A phenylalanine juts from a strand of the target, a bacterial single-stranded DNA-binding protein, and meets a leucine of the 88-residue minibinder that serves as the starting design. All structures and binding effects described here are computed, not measured, and may be mistaken.

Target sequence: MRTVNKVILIGNITRDPAIKTTENGKKVALFTIATNRYYKTAEGEQKSESEFTNCVAWGNLAERCEQFLTKGKLVYAEGRLKTRIIDKED

Starting binder sequence: GEYERVIELDDNRRLEIYLRVDDDDASLEIFLVSNDDDRRTRRIDVPGDKLLLIYKEDGKWYAYSVATNTVVLTADTLEELFEKLENQ

Here is the predicted structure of the unmutated complex.
Amino acid sequence: MRTVNKVILIGNITRDPAIKTTENGKKVALFTIATNRYYKTAEGEQKSESEFTNCVAWGNLAERCEQFLTKGKLVYAEGRLKTRIIDKED
Amino acid sequence: GEYERVIELDDNRRLEIYLRVDDDDASLEIFLVSNDDDRRTRRIDVPGDKLLLIYKEDGKWYAYSVATNTVVLTADTLEELFEKLENQ
């Protein structure tokens, strides 16, 4: 049975990507894409709302992210939504 | 607690990264953890050649594949480029 898990984002990189190398030597690029929506209030005031979506790239793509992505760049990203569960002590 | 930690990611492995707050701006790095934990965050896993830079040059708009180092779409306006991207 086929299912669909796809997210498409077009927006601006909020910061230079964080580039990490795992103990096995694989590269990981972590970056965040800002997207906006615009709407009017009941009083007619125009407003905007930003959504920040964290993205992960691996391997060769991560290496190229290090070379080509910087804060402010406009990007298209397509990927899979993945839920991460954090059990973190405070 | 504003620290970075990289843990090898494989099937079901954890990746935890924290980021500092700088004086001029705040940056937050998100991390990926095992699927059995009871806290949840959401991320987009961007595969292969599904990351494109969008830029304007000489009055035209371009979508450039980060993975393959090639231009994959052009358009005369940003709206037209978005339509092509949304329909591909």
């Amino acid at each position: 049975m086929r299912t669909v898990n796809k997210v498409i984002l077009i927006g601006n990189i909020t910061r230079d990507p964080a580039i990490k190398t795992t103990e096995n030597g694989k590269k990981v690029a972590l970056f965040t894409i800002a997207t906006n929506r615009y709407y009017k209030t009941a009083e007619g005031e125009q407003k905007s709302e930003s959504e920040f979506t964290n993205c992960v790239a691996w391997g060769n793509l991560a290496e190229r992210c290090e070379q080509f992505l910087t804060k402010g760049k406009l990007v298209y990203a397509e990927g899979r939504l993945k839920t991460r569960i954090i059990d973190k002590e405070d | 607690g504003e620290y970075e930690r990289v843990i090898e990611l494989d099937d079901n492995r954890r990746l935890e990264i924290y980021l500092r707050v700088d004086d001029d701006d705040a940056s937050l790095e998100i991390f990926l953890v095992s699927n059995d934990d009871d806290r949840r965050t959401r991320r987009i896993d961007v595969p292969g050649d599904k990351l494109l830079l969008i830029y304007k040059e000489d009055g035209k708009w371009y979508a450039y594949s980060v993975a393959t180092n090639t231009v994959v779409l052009t358009a005369d306006t940003l709206e037209e480029l978005f339509e092509k991207l949304e329909n591909q």

That phenylalanine is the target's F31, and the leucine is the binder's L51. At the outset, the binder's fourth strand and flanking loops make backbone hydrogen bonds with the target's N54, V56, R80, K82, R84 and I86, while its fifth strand pairs with L74 and Y76. Below, mutated positions always belong to the binder, and the residues they contact belong to the target.

The first mutant is E4Y/L15M/L51M. E4 and L15 have no lasting contacts, while L51 nestles against the target's F31, L61 and A77. Basically, the combination pushes predicted binding downward, and no reliable pose emerges. Flexible methionine may fill this hydrophobic pocket less well than branched leucine, though the other mutations could disturb the binder's fold.

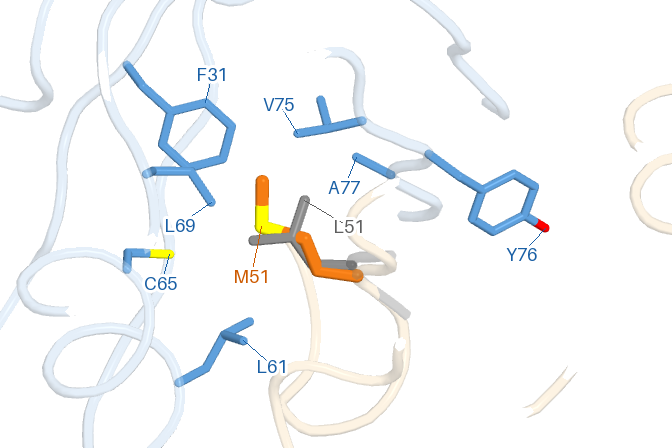
L51M beside the target's F31, L61 and A77, with the old side chain gray, the new one orange and target residues blue. In every panel, a dashed line is a polar contact in that particular model; a bond that most other predictions lack is treated as absent in the text.

L9Y/R39L changes L9, which is off the interface, and R39, whose backbone bonds to I86. Introduced into the binder, the pair gives a predicted affinity that is roughly conserved. The pose shifts, Y9 stays clear of the target, and L39 only grazes R84 and I86. This edge of the interface seems tolerant, but the mutations are not kept.

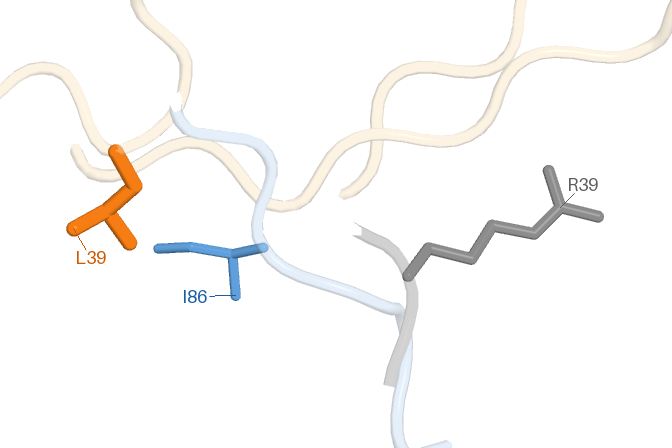
R39L near the target's I86, with the old binder overlaid on the new pose.

V21L/E29D alters two residues without steady target contacts. In this variant, modelled recognition of the target is improved, making it the best design so far. The binder resettles so that L21 reaches K20, while D29 brushes N54, R84 and I86. The binder's D23 also gains hydrogen bonds to T22 and N24. Added nonpolar contact and the new seating may both help.

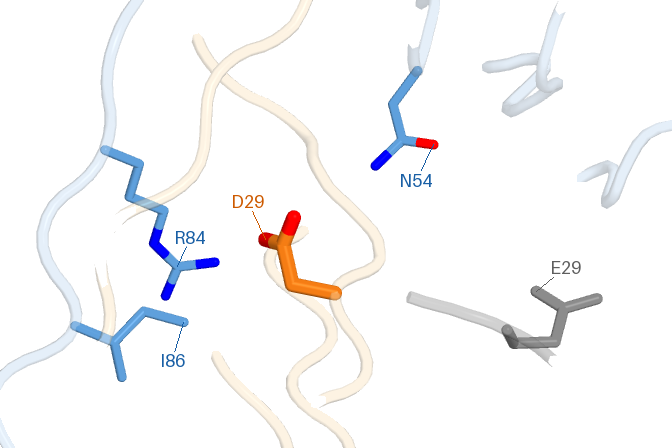
E29D with the target's N54, R84 and I86, the old binder overlaid on the new pose.

Next comes D25R/R42H/V46L. In the current design D25 forms a salt bridge with K82, R42 lies along L81 and T83, and V46 bonds to the backbone of V56. We'd expect binding to be far weaker than that of the best design so far, and the model finds no dependable pose. Arginine could repel K82 and leucine could crowd the space near V56, but these effects cannot be separated.

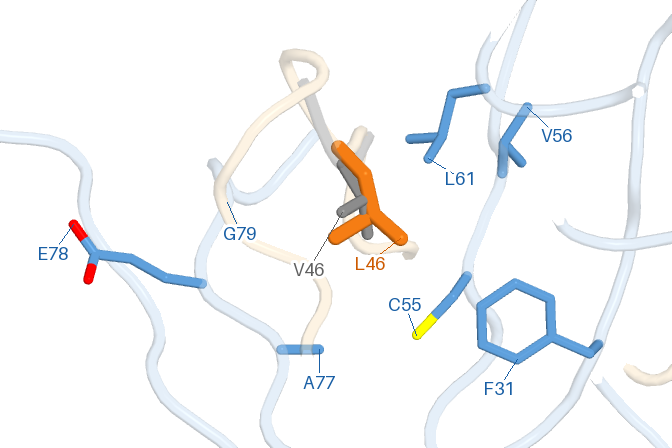
V46L among the target's F31, V56, L61 and A77.

D25G/D29S/L53A replaces the salt-bridging D25, the lightly engaged D29, and L53, which rests on L69 and K73. Under these mutations the interface is predicted to weaken, again without a trustworthy pose. Losing two acids near basic target residues and trimming a hydrophobic contact are both plausible costs.

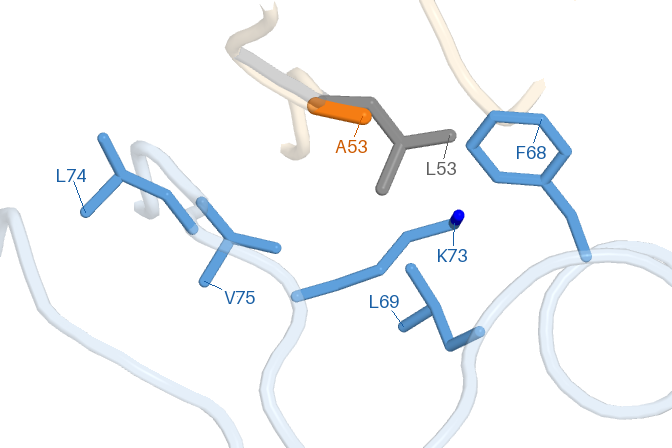
L53A beside the target's F68, L69 and K73.

I44V/L52F acts on both pairing strands. I44 sits among V7, T53, C55, G79 and L81, with backbone bonds to N54 and V56, while L52 bonds to and leans on Y76. Basically, the pair pushes computed binding upward and is carried forward. V44 keeps the backbone bonds and now touches V7, L9 and G79. F52 retains both interactions with Y76, and its ring may cover the tyrosine better, although neither mutation is tested alone.

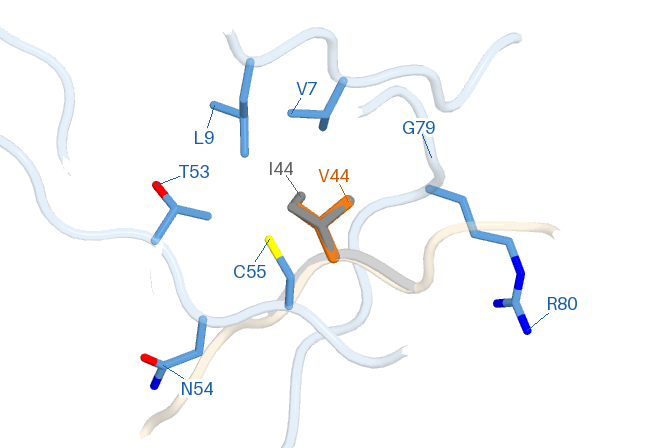
I44V among the target's V7, L9, C55 and G79.

In T41N/G48M/I54M, T41 starts with a backbone bond to R84, G48 skims L61, and I54 bonds to L74 while touching L74, V75 and Y76. Introduced together, the mutations give a predicted affinity that is compromised. M48 reaches N60 and L61 and the backbone bonds survive, but M54 loses V75. Threonine and isoleucine are β-branched and favor strands, so replacing both may loosen the pairing.

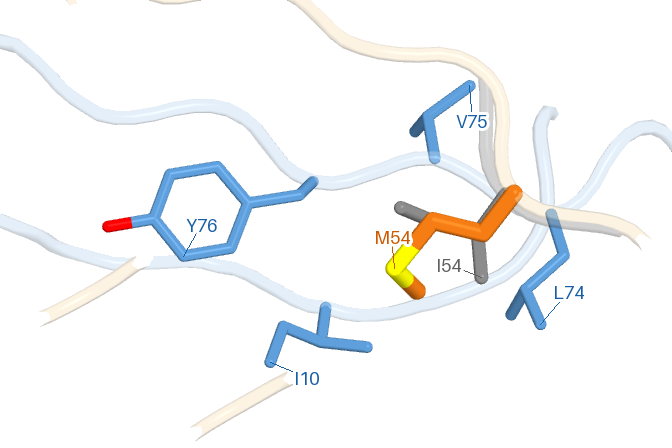
I54M next to the target's L74, V75 and Y76.

F31V/L51Y/E86I changes the binder's own F31, which rests on I86, and L51, now enclosed by the target's F31, L61, L69 and A77. The binder's E86 has only glancing contact with I8 and Y76. In this variant, predicted recognition is far poorer than in the best design so far, with no credible pose. Tyrosine's bulk and hydroxyl probably suit the greasy pocket badly, and valine may fall short of I86.

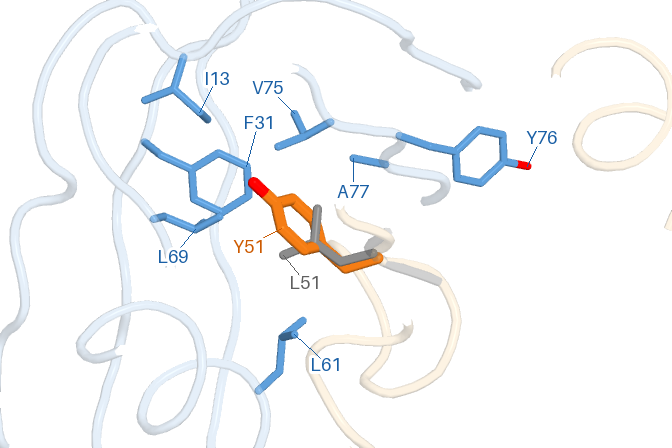
L51Y among the target's F31, L61, L69 and A77.

I7F/R40Y/R43T involves I7, which has no steady partner, and R40, which lies on T83 and I85. R43 touches N54, V56 and K82, bonds to the K82 backbone, and holds its charge close to K82 and R84. For this variant we'd expect stronger binding, and it becomes the best design so far. F7 stays unengaged, Y40 rests on I85, and T43 contacts C55 and V56 with the backbone bond intact. Relief of charge repulsion is a likely contributor.

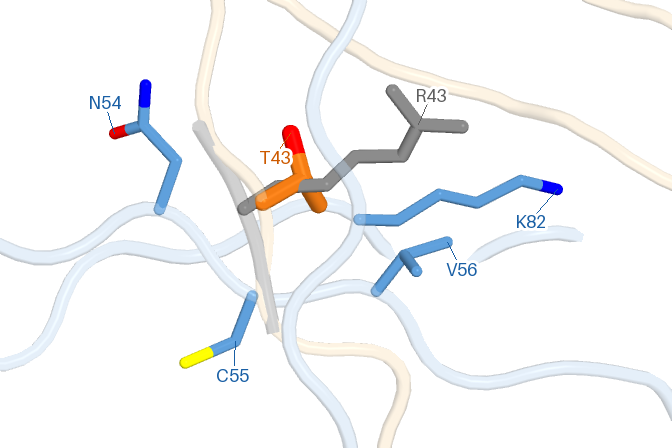
R43T with the target's N54, C55, V56 and K82.

T43E/F52L/F82E replaces that threonine, the phenylalanine on Y76, and the binder's helical F82, which touches I10. Under these mutations the modelled interface becomes weaker. The pose shifts, although E43 gains a salt bridge to R84 and both L52 and E82 keep their partners. The bridge may not repay the loss of two aromatic rings and the placement of an acid against hydrophobic I10.

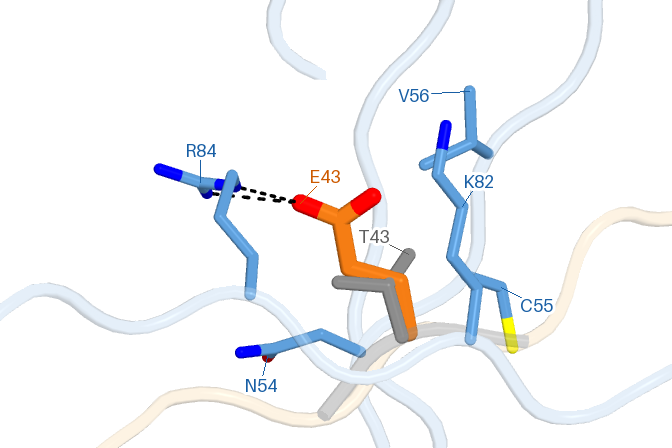
T43E with the target's N54, V56, K82 and R84.

V46L/F52L revisits V46, bonded to the backbone of V56, and F52, on Y76. Basically, the pair pushes predicted binding sharply downward. Both backbone bonds persist and L46 reaches the target's F31, but the binder's D45 loses V56 and its N69 loses F68. Both mutants containing V46L fare very badly, which hints at limited room there, though giving up the ring at 52 may add to the damage.

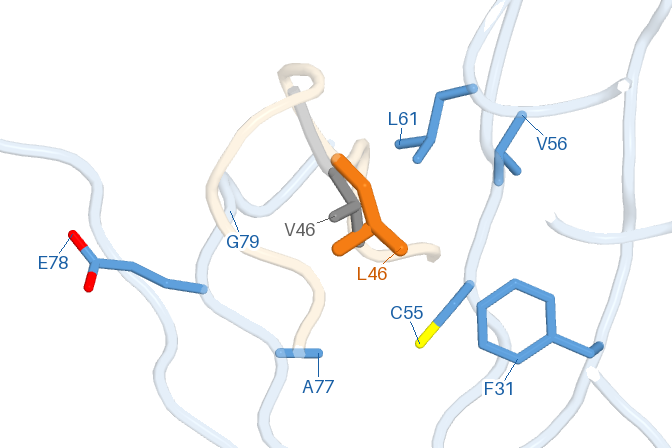
V46L beside the target's F31, V56, A77 and E78.

In Y18V/L19Y/L51W, Y18 begins against I86, L19 just reaches K20 and L30, and L51 occupies its pocket. Introduced into the binder, the three give a computed affinity that is severely compromised. V18 loses contact and Y19 only brushes N24. W51 spreads across the target's A29, F31, A57, C65, L69 and A77 as the pose shifts. Despite its longer reach, tryptophan probably displaces the binder from a pocket better shaped for leucine.

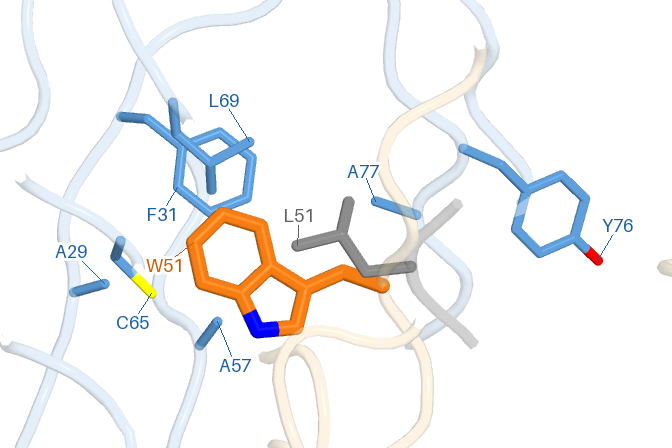
L51W among the target's A29, F31, A57, C65, L69 and A77.

F52W/V66Y/A67M enlarges F52, on Y76, together with two loop residues facing the target's helix: V66 touches L61 and R64, and A67 bonds to R64 through its backbone. In this variant, predicted recognition is poorer. W52 keeps Y76, but the pose shifts, Y66 moves to F68, and M67 trades the hydrogen bond for contact with N60, L61 and R64. The loop may need compact residues to sit close to the helix.

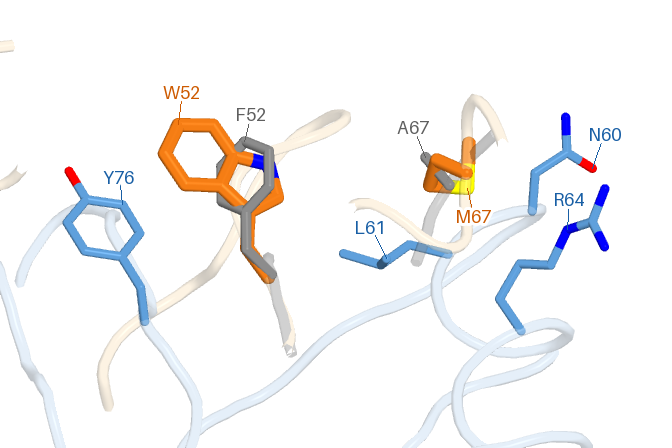
F52W and A67M with the target's N60, L61, R64 and Y76.

D24S/L28Y/V46H changes D24, whose backbone bonds to K82, L28, which touches L30 and bonds to N54, and V46, paired with V56. We'd expect this variant to bind far more weakly than the best design so far. In a shifted pose S24 disengages, Y28 turns toward T22, N24, K26 and W58, and H46 keeps V56 while adding a bond to the E78 backbone. Like leucine, histidine may be too large at 46, although the lost bonds at 24 and 28 could also matter.

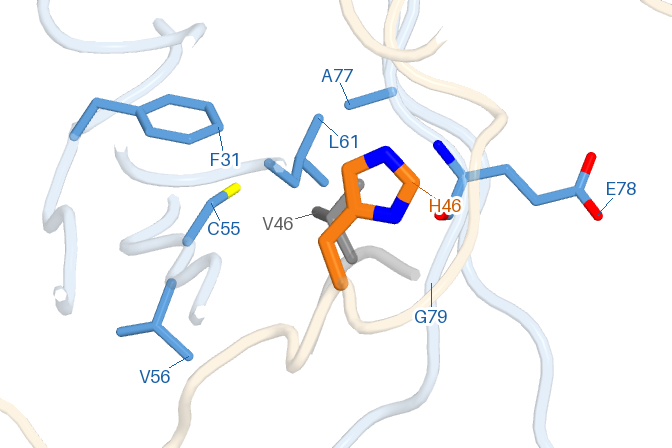
V46H beside the target's F31, V56 and E78.

Y3L/R20D/V44I alters the unengaged Y3, R20, which lies against the like-charged R84, and V44, which touches V7 and G79. Under these mutations the predicted interface becomes neither stronger nor weaker, and they are set aside. L3 and D20 make no steady contacts, while I44 recovers T53, C55 and L81. Position 44 appears to accept either β-branched residue, suggesting that L52F mattered more in the earlier pair.

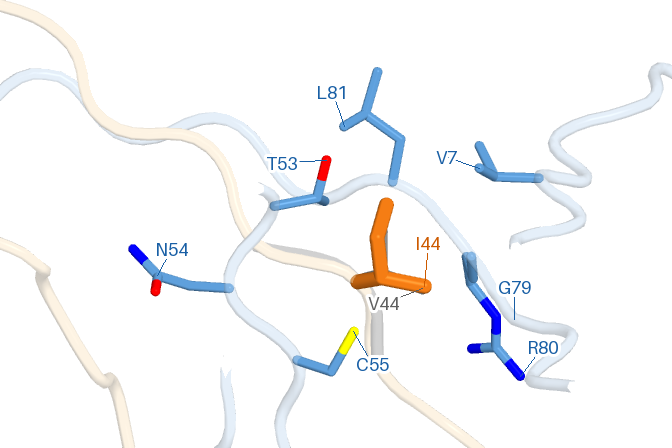
V44I among the target's V7, T53, C55, G79 and L81.

D24V/T41L/W61I replaces D24, bonded to K82, T41, which pairs with R84 and touches R84 and I86, and W61, which skims L74. Basically, the set pushes modelled binding downward. V24 and I61 lose the target, and L41 retains only its backbone bond. As with asparagine, losing threonine's branching at 41 may hurt, though the other losses could explain the result too.

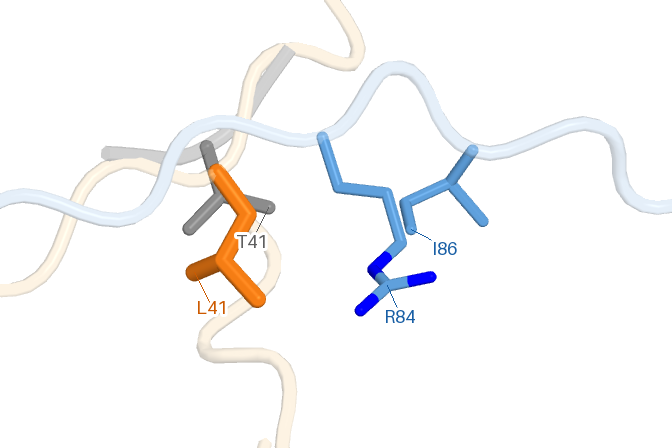
T41L near the target's R84 and I86.

A67S/L85Q changes A67, with its backbone bond to R64, and L85, which leans on Y76. Introduced into the binder, the pair gives a predicted affinity that is reduced. S67 loses the bond and merely grazes N60, L61 and R64, while Q85 still meets Y76. The missing bond and a polar amide against the ring are both possible causes.

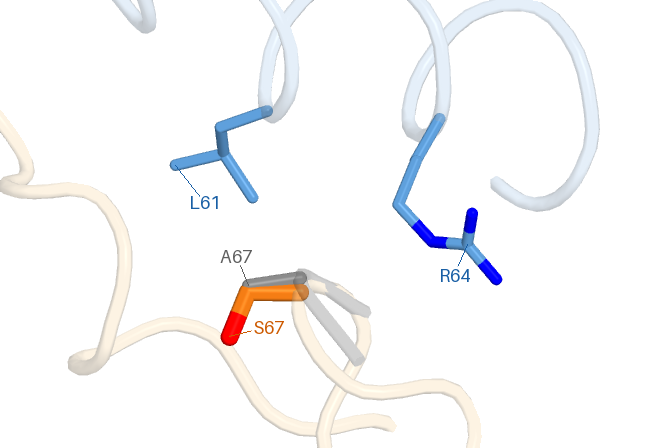
A67S beside the target's L61 and R64.

R20D/K56F/N69G involves R20, against R84, the unengaged K56, and N69, which touches F68. In this variant, predicted recognition is improved, and the mutations are kept. D20 and F56 have no steady partners, and G69 only brushes R64. The contacts do not explain the gain. Removing repulsion with R84 may help, but R20D also appeared in a mutant with no net benefit.

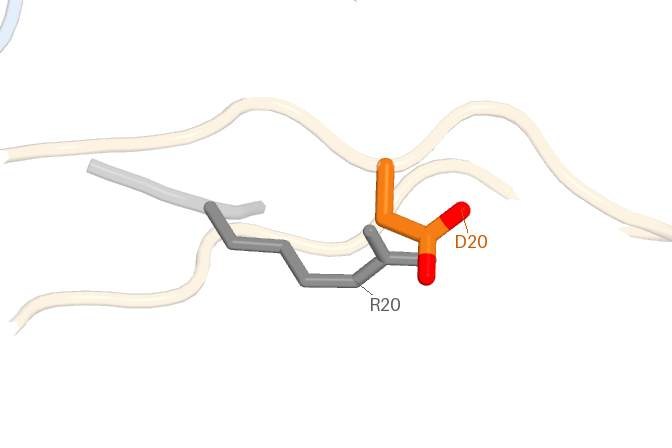
R20D, with the old binder overlaid on the new pose and no target residue near enough to draw.

That mutant is the best design overall. It carries I7F/R20D/V21L/E29D/R40Y/R43T/I44V/L52F/K56F/N69G, has a confidently modelled interface, and is predicted to bind far better than the starting design.

Final binder sequence: GEYERVFELDDNRRLEIYLDLDDDDASLDIFLVSNDDDRYTRTVDVPGDKLFLIYFEDGKWYAYSVATGTVVLTADTLEELFEKLENQ

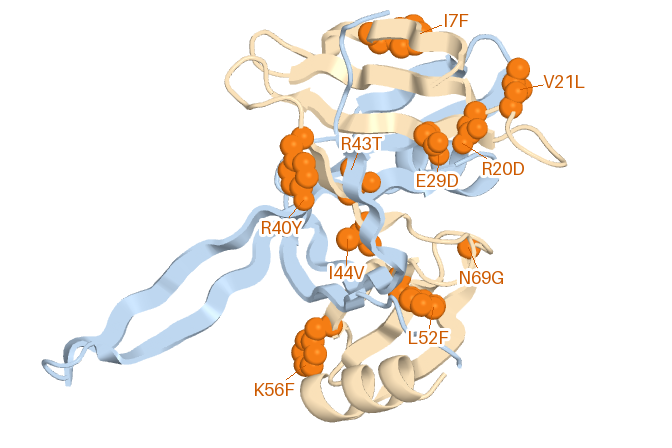
The final complex, with the target pale blue, the binder pale orange and side chains that differ from the start as orange spheres.

The predictions favor a binder that pairs with this target's strands, through positions 39–46 along R80–I86, N54 and V56, and positions 50–54 along L74–E78. Since mutations always came in groups, the side-chain preferences are inferences. They point to threonine at binder positions 41 and 43, valine or isoleucine at 44, valine at 46, and isoleucine at 54. Leucine at 51 suits the pocket formed by the target's F31, L61 and A77, and phenylalanine at 52 suits Y76. Around this core, they favor hydrophobic residues at binder positions 53, 82 and 85, and a compact V66 and A67 whose backbones can bond to the target's R64.

They argue against larger side chains at 46 and 51, a bulkier loop at 66 and 67, polar replacements facing the target's I10 and Y76, and positive charge beside its K82 and R84. Extra contacts tend not to help the predicted binding when they come with a displaced pose and the loss of existing ones.